A tyrosine on a β-strand lay at the heart of this site, on a 2Fe-2S ferredoxin-type domain-containing protein from Acidobacteriota, and both chains of an antibody Fv reached toward it.

Target sequence: MFATPPAEIFEPYERLIPIEVLGRVVYVPENNVILRGFQFLDMEGISYGDFCWNGDCTNCQIRYFRPGEDRERPALSCRIRVREGMRIVGLSPHIRLRCLSGSEPPSSLTAASG

Starting Fv: VH: QVQLVQSGAEVKKPGASVKVSCKASGYTFTDYYINWMRQAPGQGLEWMGWISTKSGSTTYADKFQGRVTFTLDTSISTAYMELSRLRSDDTAVYYCARENQRRGLIFDYWGQGTLVTVSS VL: DVVMTQSPLSLPVTLGQPASISCRSSQSLLVMDGNNYLHWYLQKPGQSPQLLIYLASKRASGVPDRFSGSGSGTDFTLKISRVEAEDVGVYYCMQILTRPATFGQGTKLEIK

Folding the sequences together gives this model.
């Protein structure tokens, strides 16, 4: 399959910034929407996923906390930019991120059950 | 020039607490996270956790969860690590390091280390 | 956790001879940007660790060209083409791509 992502799909960035996804801290490119950050983590899982990338569907839906806030929010990850320190606590079943496995080779984590 | 200067060596008894400071200079303190590591005598490096200097958010390694607290005083560009309920196996050199997210997720600058000795 | 395994753990070397240190990670460190997020540090006797090689193969500022890094995915190598007296110390591979940040056990390089 494809070994490397096309670099041009990411908005320009200088930093990889930490976010938390389902209790695990991962680094994603700044200046990109959250779904693009997920694509950075798992190119195949997101690129071949059933996403509209324009907000028309809800397949990219997440639940998250903004940095420093206690209020859980829904969002379309194709429409909201990553913010350093955000905590994503729920993923649509359509979002599968293989790299979030703990001690195993990269594989998708199941959507958060809690 | 970037510099991280840590507080001096400490001798503590079991059950006590220690607080190590790490004063940063030569850069904008809130632009870089501070990580804490330790190294027991003759042993390798062990990561203890990190603190965001912008938000104060912390992550602690599981081994230290419940015993370690990271804090900041951004007005003096200083990070602190406090370890409580000390045991003899906490004897180690403790390091702070700056996390650089622009150069490949590295620790580019380290403090000089603070020896903490825990003895009866 | 990503486990980092170094070999050898003890490396006596004659001055002027080559040295090679291996690091294996339990998960791939190759990211979709084409980089391997594996770094090498040297801790000289009595000093704090200092960065030698970052992103598997790039020399940090001021590091002599006798040091080189290679490898991809889970297998990485640090080489010193001609060991000098100032190279004595403990070498660590490290990653912080996922938490917790983890180090190899260290390779102690000694002359003779």
């Amino acid at each position: 399959m494809f070994a490397t992502p096309p670099a041009e799909i990411f908005e320009p960035y200088e930093r990889l910034i930490p976010i938390e996804v389902l209790g695990r801290v991962v680094y994603v490119p700044e200046n990109n929407v959250i779904l693009r950050g997920f694509q950075f983590l798992d190119m195949e899982g997101i690129s071949y996923g059933d996403f509209c990338w324009n907000g028309d569907c809800t397949n990219c839906q997440i639940r998250y906390f903004r940095p420093g806030e206690d209020r859980e929010r829904p969002a379309l990850s194709c429409r909201i930019r990553v913010r350093e320190g955000m905590r994503i606590v729920g993923l649509s079943p359509h979002i599968r991120l293989r790299c979030l496995s703990g001690s195993e080779p990269p594989s998708s984590l199941t959507a958060a059950s809690g | 020039q970037v510099q991280l200067v840590q507080s001096g060596a400490e001798v503590k008894k079991p059950g006590a607490s220690v607080k190590v400071s790490c004063k940063a200079s030569g850069y904008t303190f809130t632009d870089y996270y501070i990580n804490w590591m330790r190294q027991a005598p003759g042993q390798g490096l062990e990561w203890m956790g990190w603190i965001s200097t912008k938000s104060g958010s912390t992550t602690y390694a599981d081994k230290f969860q419940g015993r370690v607290t990271f804090t900041l005083d951004t007005s003096i560009s200083t990070a602190y690590m406090e370890l409580s309920r000390l045991r003899s196996d906490d004897t180690a050199v403790y390091y702070c390091a700056r996390e650089n997210q622009r150069r490949g997720l590295i620790f580019d600058y380290w403090g000089q280390g603070t020896l903490v000795t825990v003895s009866s | 956790d990503v486990v980092m395994t170094q070999s050898p753990l003890s490396l006596p070397v004659t001055l002027g001879q080559p040295a090679s240190i291996s690091c294996r990670s339990s998960q791939s460190l190759l990211v979709m940007d084409g980089n391997n997020y594996l770094h090498w540090y040297l801790q000289k006797p009595g000093q704090s660790p200092q960065l030698l090689i970052y992103l598997a193969s790039k020399r940090a500022s001021g590091v002599p060209d006798r040091f080189s890094g290679s490898g991809s995915g889970t297998d990485f190598t640090l080489k010193i083409s001609r060991v000098e007296a100032e190279d004595v110390g403990v070498y660590y591979c490290m990653q912080i791509l996922t938490r917790p940040a983890t180090f190899g056990q260290g390779t102690k390089l000694e002359i003779k």

All structures and binding outcomes here came from computational prediction, not measurement. Numbering runs sequentially along each chain, without an antibody scheme.

That tyrosine, target Y27, formed hydrogen bonds with heavy-chain E99 and light-chain R99. The target also offered nonpolar strand residues (L16, P18, V25), a helical patch (F40, M43) and charged loop residues (E14, R15, E84). Each mutant was made from, and compared with, the template, meaning the best design up to that point.

Light-chain V31Y enlarged a CDR-L1 valine that rested against target F40. The swap was predicted to destabilize the complex. No reliable binding mode emerged, though a tyrosine ring may simply have been too bulky for the space.

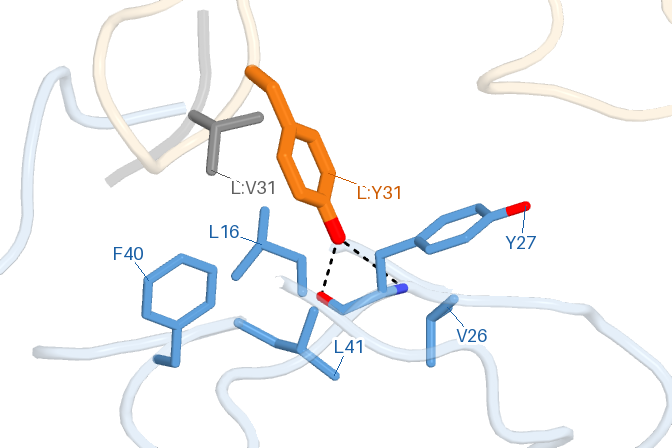
Light-chain V31Y, with the old side chain gray, the new one orange and target residues, including L16, Y27 and F40, blue. Here and below, any dashes link polar atoms that lie close in one sampled model; the discussion ignores those that don't recur across predictions.

Light-chain L97I reshaped a CDR-L3 leucine that only grazed target Y27. This was expected to reduce affinity. The mutant could not be placed with confidence, and so faint an original contact did not explain the loss.

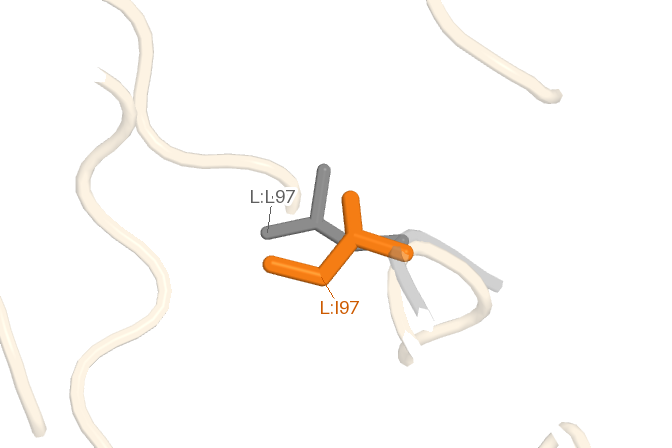
Light-chain L97I overlaid on the template's pose, with no target residue near enough to draw.

In CDR-L1, light-chain Y37H put a smaller ring where tyrosine had leaned on target L16. Predicted stability was about the same, and the template was kept. The pose shifted and histidine only brushed L16, suggesting that some packing here could be spared.

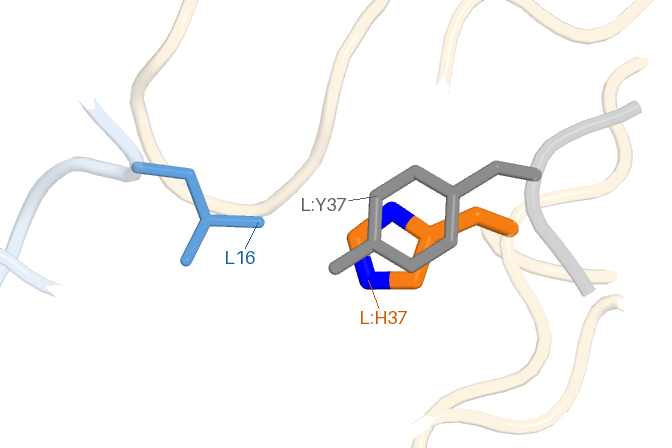
Light-chain Y37H beside target L16.

Heavy-chain R102Q neutralized a CDR-H3 arginine that formed a salt bridge with target E14 and lay against target R15, despite their like charges. The model predicted a less stable complex and gave no dependable pose. Losing the salt bridge probably cost more than relieving the repulsion returned.

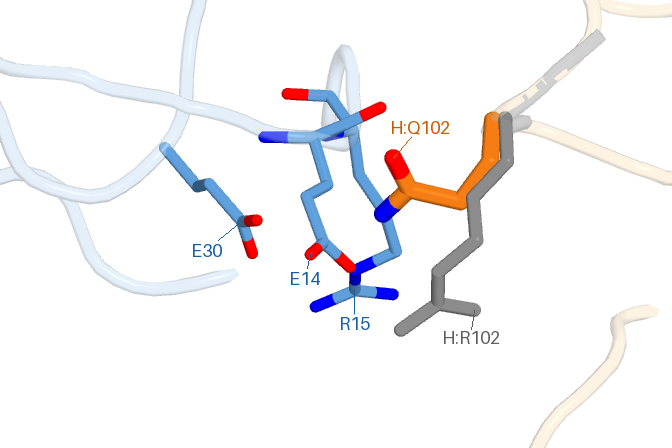
Heavy-chain R102Q on the template's pose, with target E14, R15 and E30.

Heavy-chain Y33H altered a CDR-H1 tyrosine that touched target P18 and E84 and hydrogen-bonded to the latter. Affinity was expected to fall. The new geometry was uncertain, but histidine may have been too short to reach the carboxylate as tyrosine's hydroxyl could.

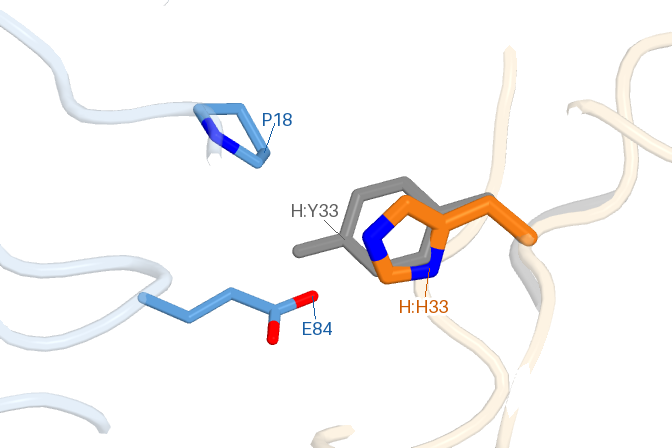
Heavy-chain Y33H on the template's pose, near target P18 and E84.

Heavy-chain Q101V replaced a CDR-H3 glutamine that hydrogen-bonded to target R15, paired backbones with L16 and contacted Y27. Valine was predicted to destabilize the complex. Its contacts could not be assigned, although a short, nonpolar branch would presumably have forfeited the bond to R15.

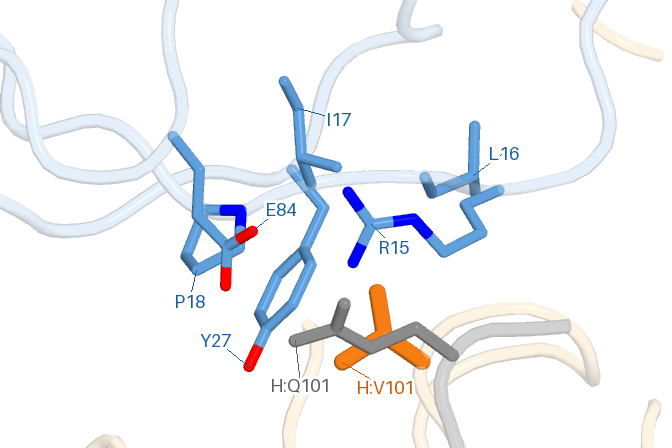
Heavy-chain Q101V on the template's pose, among target R15, L16, P18 and Y27.

Further along that loop, heavy-chain L105P changed a leucine nestled against target L16 and Y27. The swap was expected to reduce affinity. No trustworthy pose resulted; proline may have given up hydrophobic packing while also constraining the backbone.

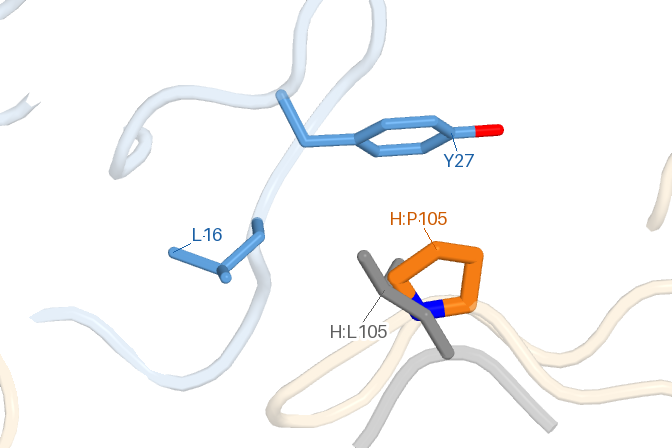
Heavy-chain L105P with target L16 and Y27.

Light-chain M32Q introduced an amide in CDR-L1, where methionine had lain across target F40 and M43. The complex was predicted to be destabilized, so the starting Fv remained the template. The mutant's placement was unresolved, but a polar group plausibly suited this greasy patch less well.

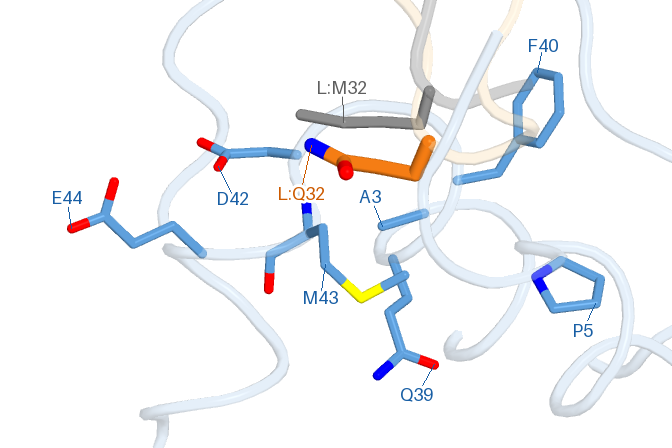
Light-chain M32Q near target Q39, F40 and M43.

Light-chain T98I exchanged a CDR-L3 threonine that made glancing contact with target V25. It was expected to enhance affinity, and this mutant became the template. The pose shifted, yet isoleucine found no consistent partner on the target, so direct contacts did not account for the gain.

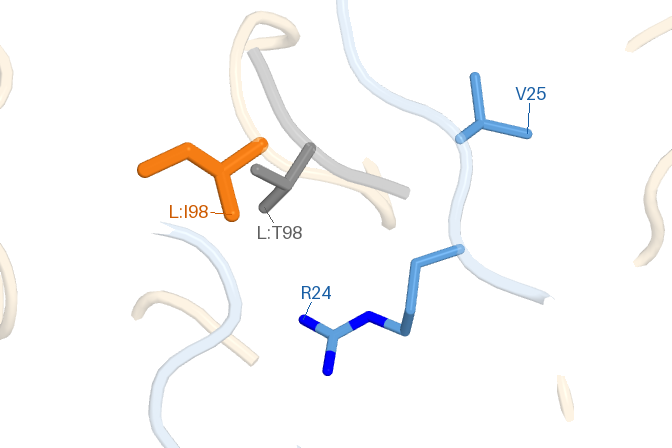
Light-chain T98I beside target R24 and V25.

Light-chain M32G removed the methionine side chain, which in the new template touched target P6 and M43. The swap was predicted to stabilize the complex greatly and was carried forward. The Fv repositioned, and glycine made a backbone-to-backbone hydrogen bond with target F40. Light-chain L97 gained a similar bond to target Y27, and heavy-chain Q101 settled against target L16. Heavy-chain Y33 traded its contact with target P18 for a hydrogen bond to R15, while heavy-chain W50 left target V25. Shedding the side chain probably let the light-chain loops come close enough for main-chain pairing.

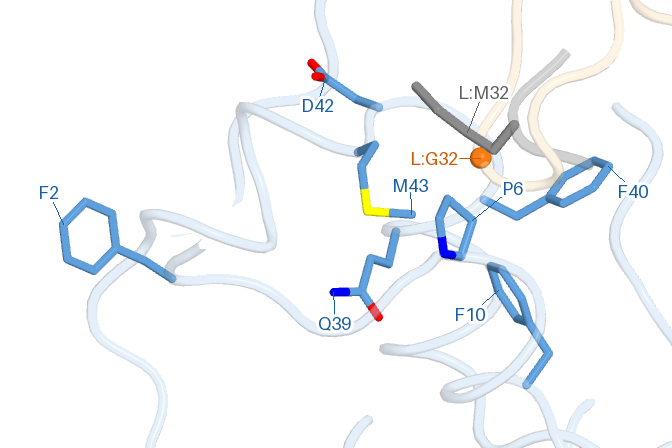
Light-chain M32G with target P6, F10, F40 and M43.

Light-chain Q27L swapped a CDR-L1 glutamine that skimmed target R24 and C99. Expected affinity hardly moved, and the template stood. Leucine did pack against C99, but this apparently peripheral contact brought no clear advantage.

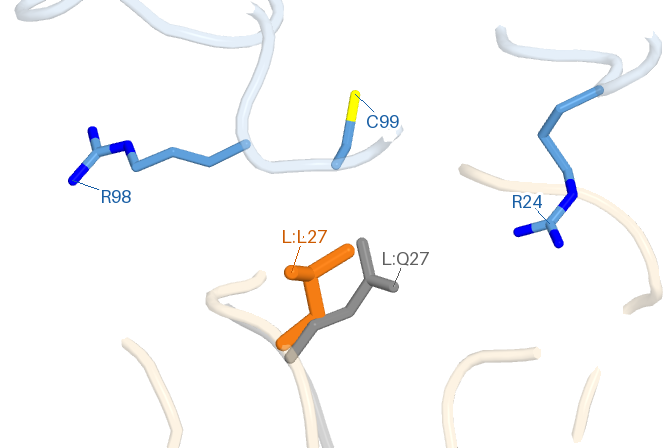
Light-chain Q27L near target R24, R98 and C99.

Light-chain Y37G deleted a ring that by now contacted both target L16 and F40. A large reduction in affinity was expected. Glycine held no lasting contact, and heavy-chain Y33, W50 and Q101 lost interactions with target R15, P18 and L16, respectively. Light-chain D33 gained a hydrogen bond to target Y13, and light-chain R99 gained packing against target Y27, without making up the deficit. Since histidine had been tolerated in an earlier template, the position seemed to need some bulk, perhaps a ring, more than tyrosine specifically.

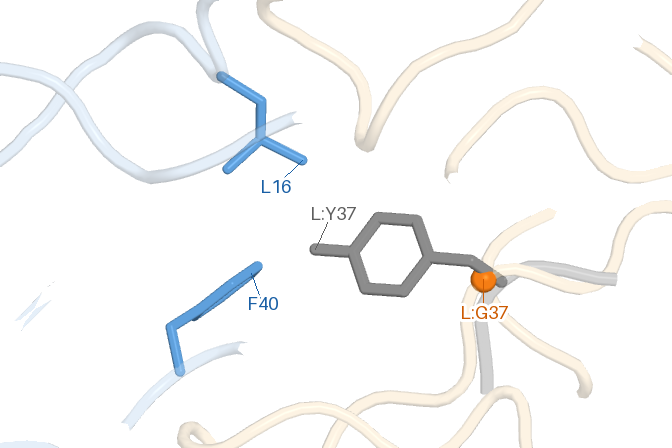
Light-chain Y37G with target L16 and F40.

Light-chain G32D added a carboxylate where glycine had bonded to the backbone of target F40. This was predicted to destabilize the complex severely. No convincing pose was found, but a charged side chain would likely have been both crowded and poorly solvated so close to the helix.

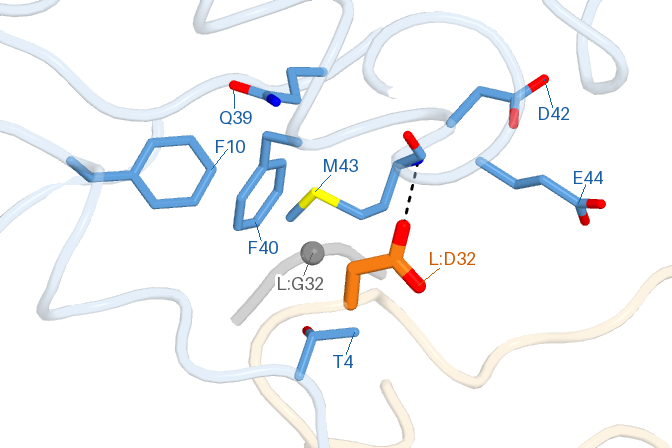
Light-chain G32D among target F10, F40, D42 and M43.

Light-chain R99M replaced the CDR-L3 arginine that hydrogen-bonded to target Y27 and held V25 through packing and a backbone bond. Predicted stability was essentially unchanged, so arginine stayed. Methionine kept the V25 interactions and lay against Y27, which gained a hydrogen bond from heavy-chain W50. Heavy-chain Y33 exchanged target R15 for P18, heavy-chain Q101 lost its packing with target L16, and light-chain I98 reached target C99. The gains and losses apparently cancelled.

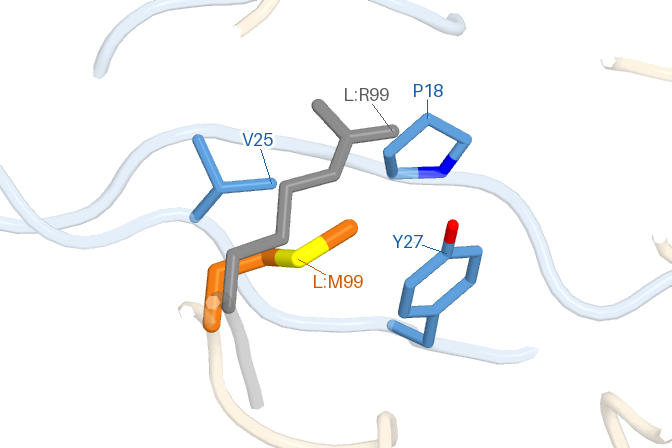
Light-chain R99M with target P18, V25 and Y27.

Heavy-chain L105G stripped away the leucine side chain that covered target L16 and Y27. The swap was expected to reduce affinity. Glycine had no persistent target contact, and heavy-chain Q101 lost its hydrogen bond to target R15, although contacts appeared elsewhere with target Y13, E14 and P18. Taken with the proline mutant, this pointed to leucine's hydrophobic packing as the useful feature.

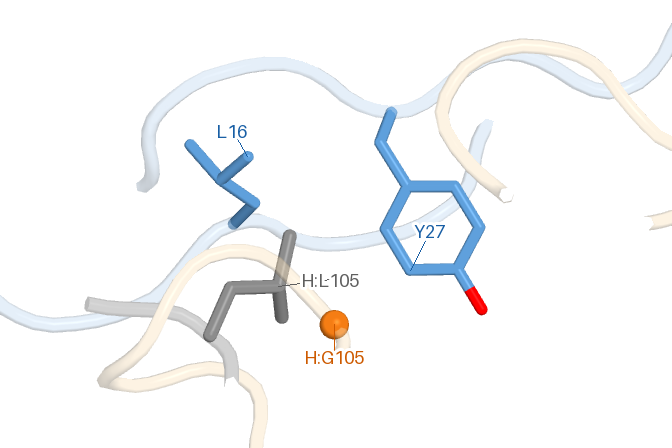
Heavy-chain L105G beside target L16 and Y27.

Light-chain G32A added a methyl group to the glycine paired with the backbone of target F40. The prediction was a strongly destabilized complex. Alanine retained that bond and even contacted target F10, F40 and M43. Across the interface, however, heavy-chain Y33 traded target R15 for P18, and heavy-chain W50 and Q101 lost packing with target P18 and L16. The local contacts did not explain so large a penalty. With methionine, glutamine and aspartate also disfavored, the loop may have needed glycine's small size or backbone freedom to sit best.

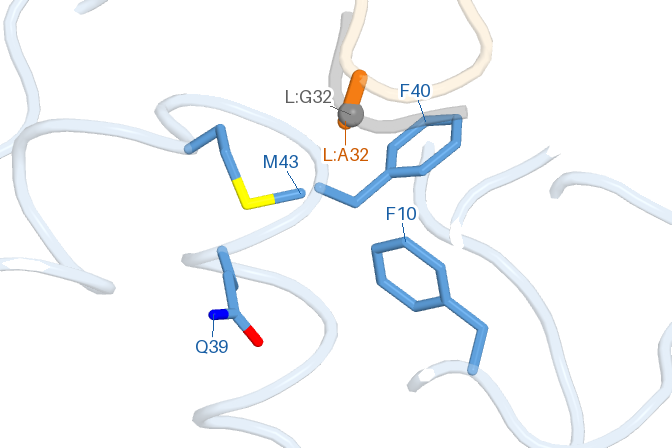
Light-chain G32A with target F10, Q39, F40 and M43.

Light-chain R99L put a branched hydrocarbon in place of the arginine that engaged target V25 and hydrogen-bonded to Y27. This swap was expected to enhance affinity and was adopted. Leucine preserved the backbone bond to V25 and packed against both residues, while heavy-chain W50 formed a hydrogen bond with target Y27. Heavy-chain Y33 again moved from target R15 to P18, and heavy-chain Q101 lost packing with target L16. Methionine had produced nearly the same contacts, so these alone did not explain the difference; the less flexible leucine may have fitted at a lower entropic cost.

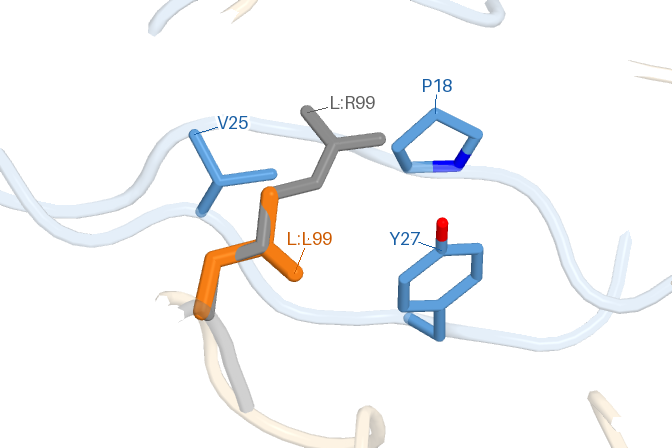
Light-chain R99L with target P18, V25 and Y27.

The best design overall combined light-chain M32G, T98I and R99L. It had a confidently modelled interface and was expected to bind far more strongly than the starting Fv.

Final Fv: VH: QVQLVQSGAEVKKPGASVKVSCKASGYTFTDYYINWMRQAPGQGLEWMGWISTKSGSTTYADKFQGRVTFTLDTSISTAYMELSRLRSDDTAVYYCARENQRRGLIFDYWGQGTLVTVSS VL: DVVMTQSPLSLPVTLGQPASISCRSSQSLLVGDGNNYLHWYLQKPGQSPQLLIYLASKRASGVPDRFSGSGSGTDFTLKISRVEAEDVGVYYCMQILILPATFGQGTKLEIK

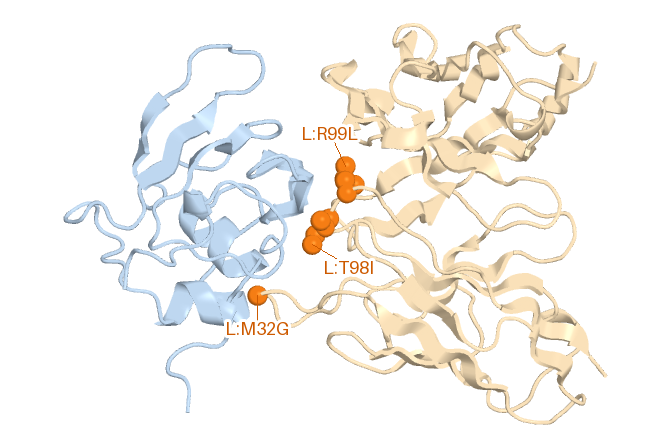
The whole final complex, with the target pale blue, the Fv pale orange and side chains that differ from the start as orange spheres.

For this target, the predictions favored light-chain loops lying close enough to pair backbones: G32 with target F40, L97 with target Y27 and L99 with target V25. Glycine was strongly preferred at light-chain 32, leucine did best at 99, and isoleucine was favored at 98, where it ultimately touched target V26 and C99. The nonpolar surface of target L16, Y27 and F40 called for compact light-chain V31, a ring at light-chain 37 and leucine at heavy-chain 105. The heavy chain also supplied polar partners with enough reach: Y33 for target E84, Q101 for target R15 and positively charged R102 for target E14. Heavy-chain W50 and E99 bonded to target Y27, though neither was varied.

The changes to avoid, by the same predictions, were any tested side chain in place of light-chain G32, a large ring at light-chain 31, isoleucine at light-chain 97, loss of bulk at light-chain 37 or heavy-chain 105, and shorter replacements for heavy-chain Y33, Q101 or R102.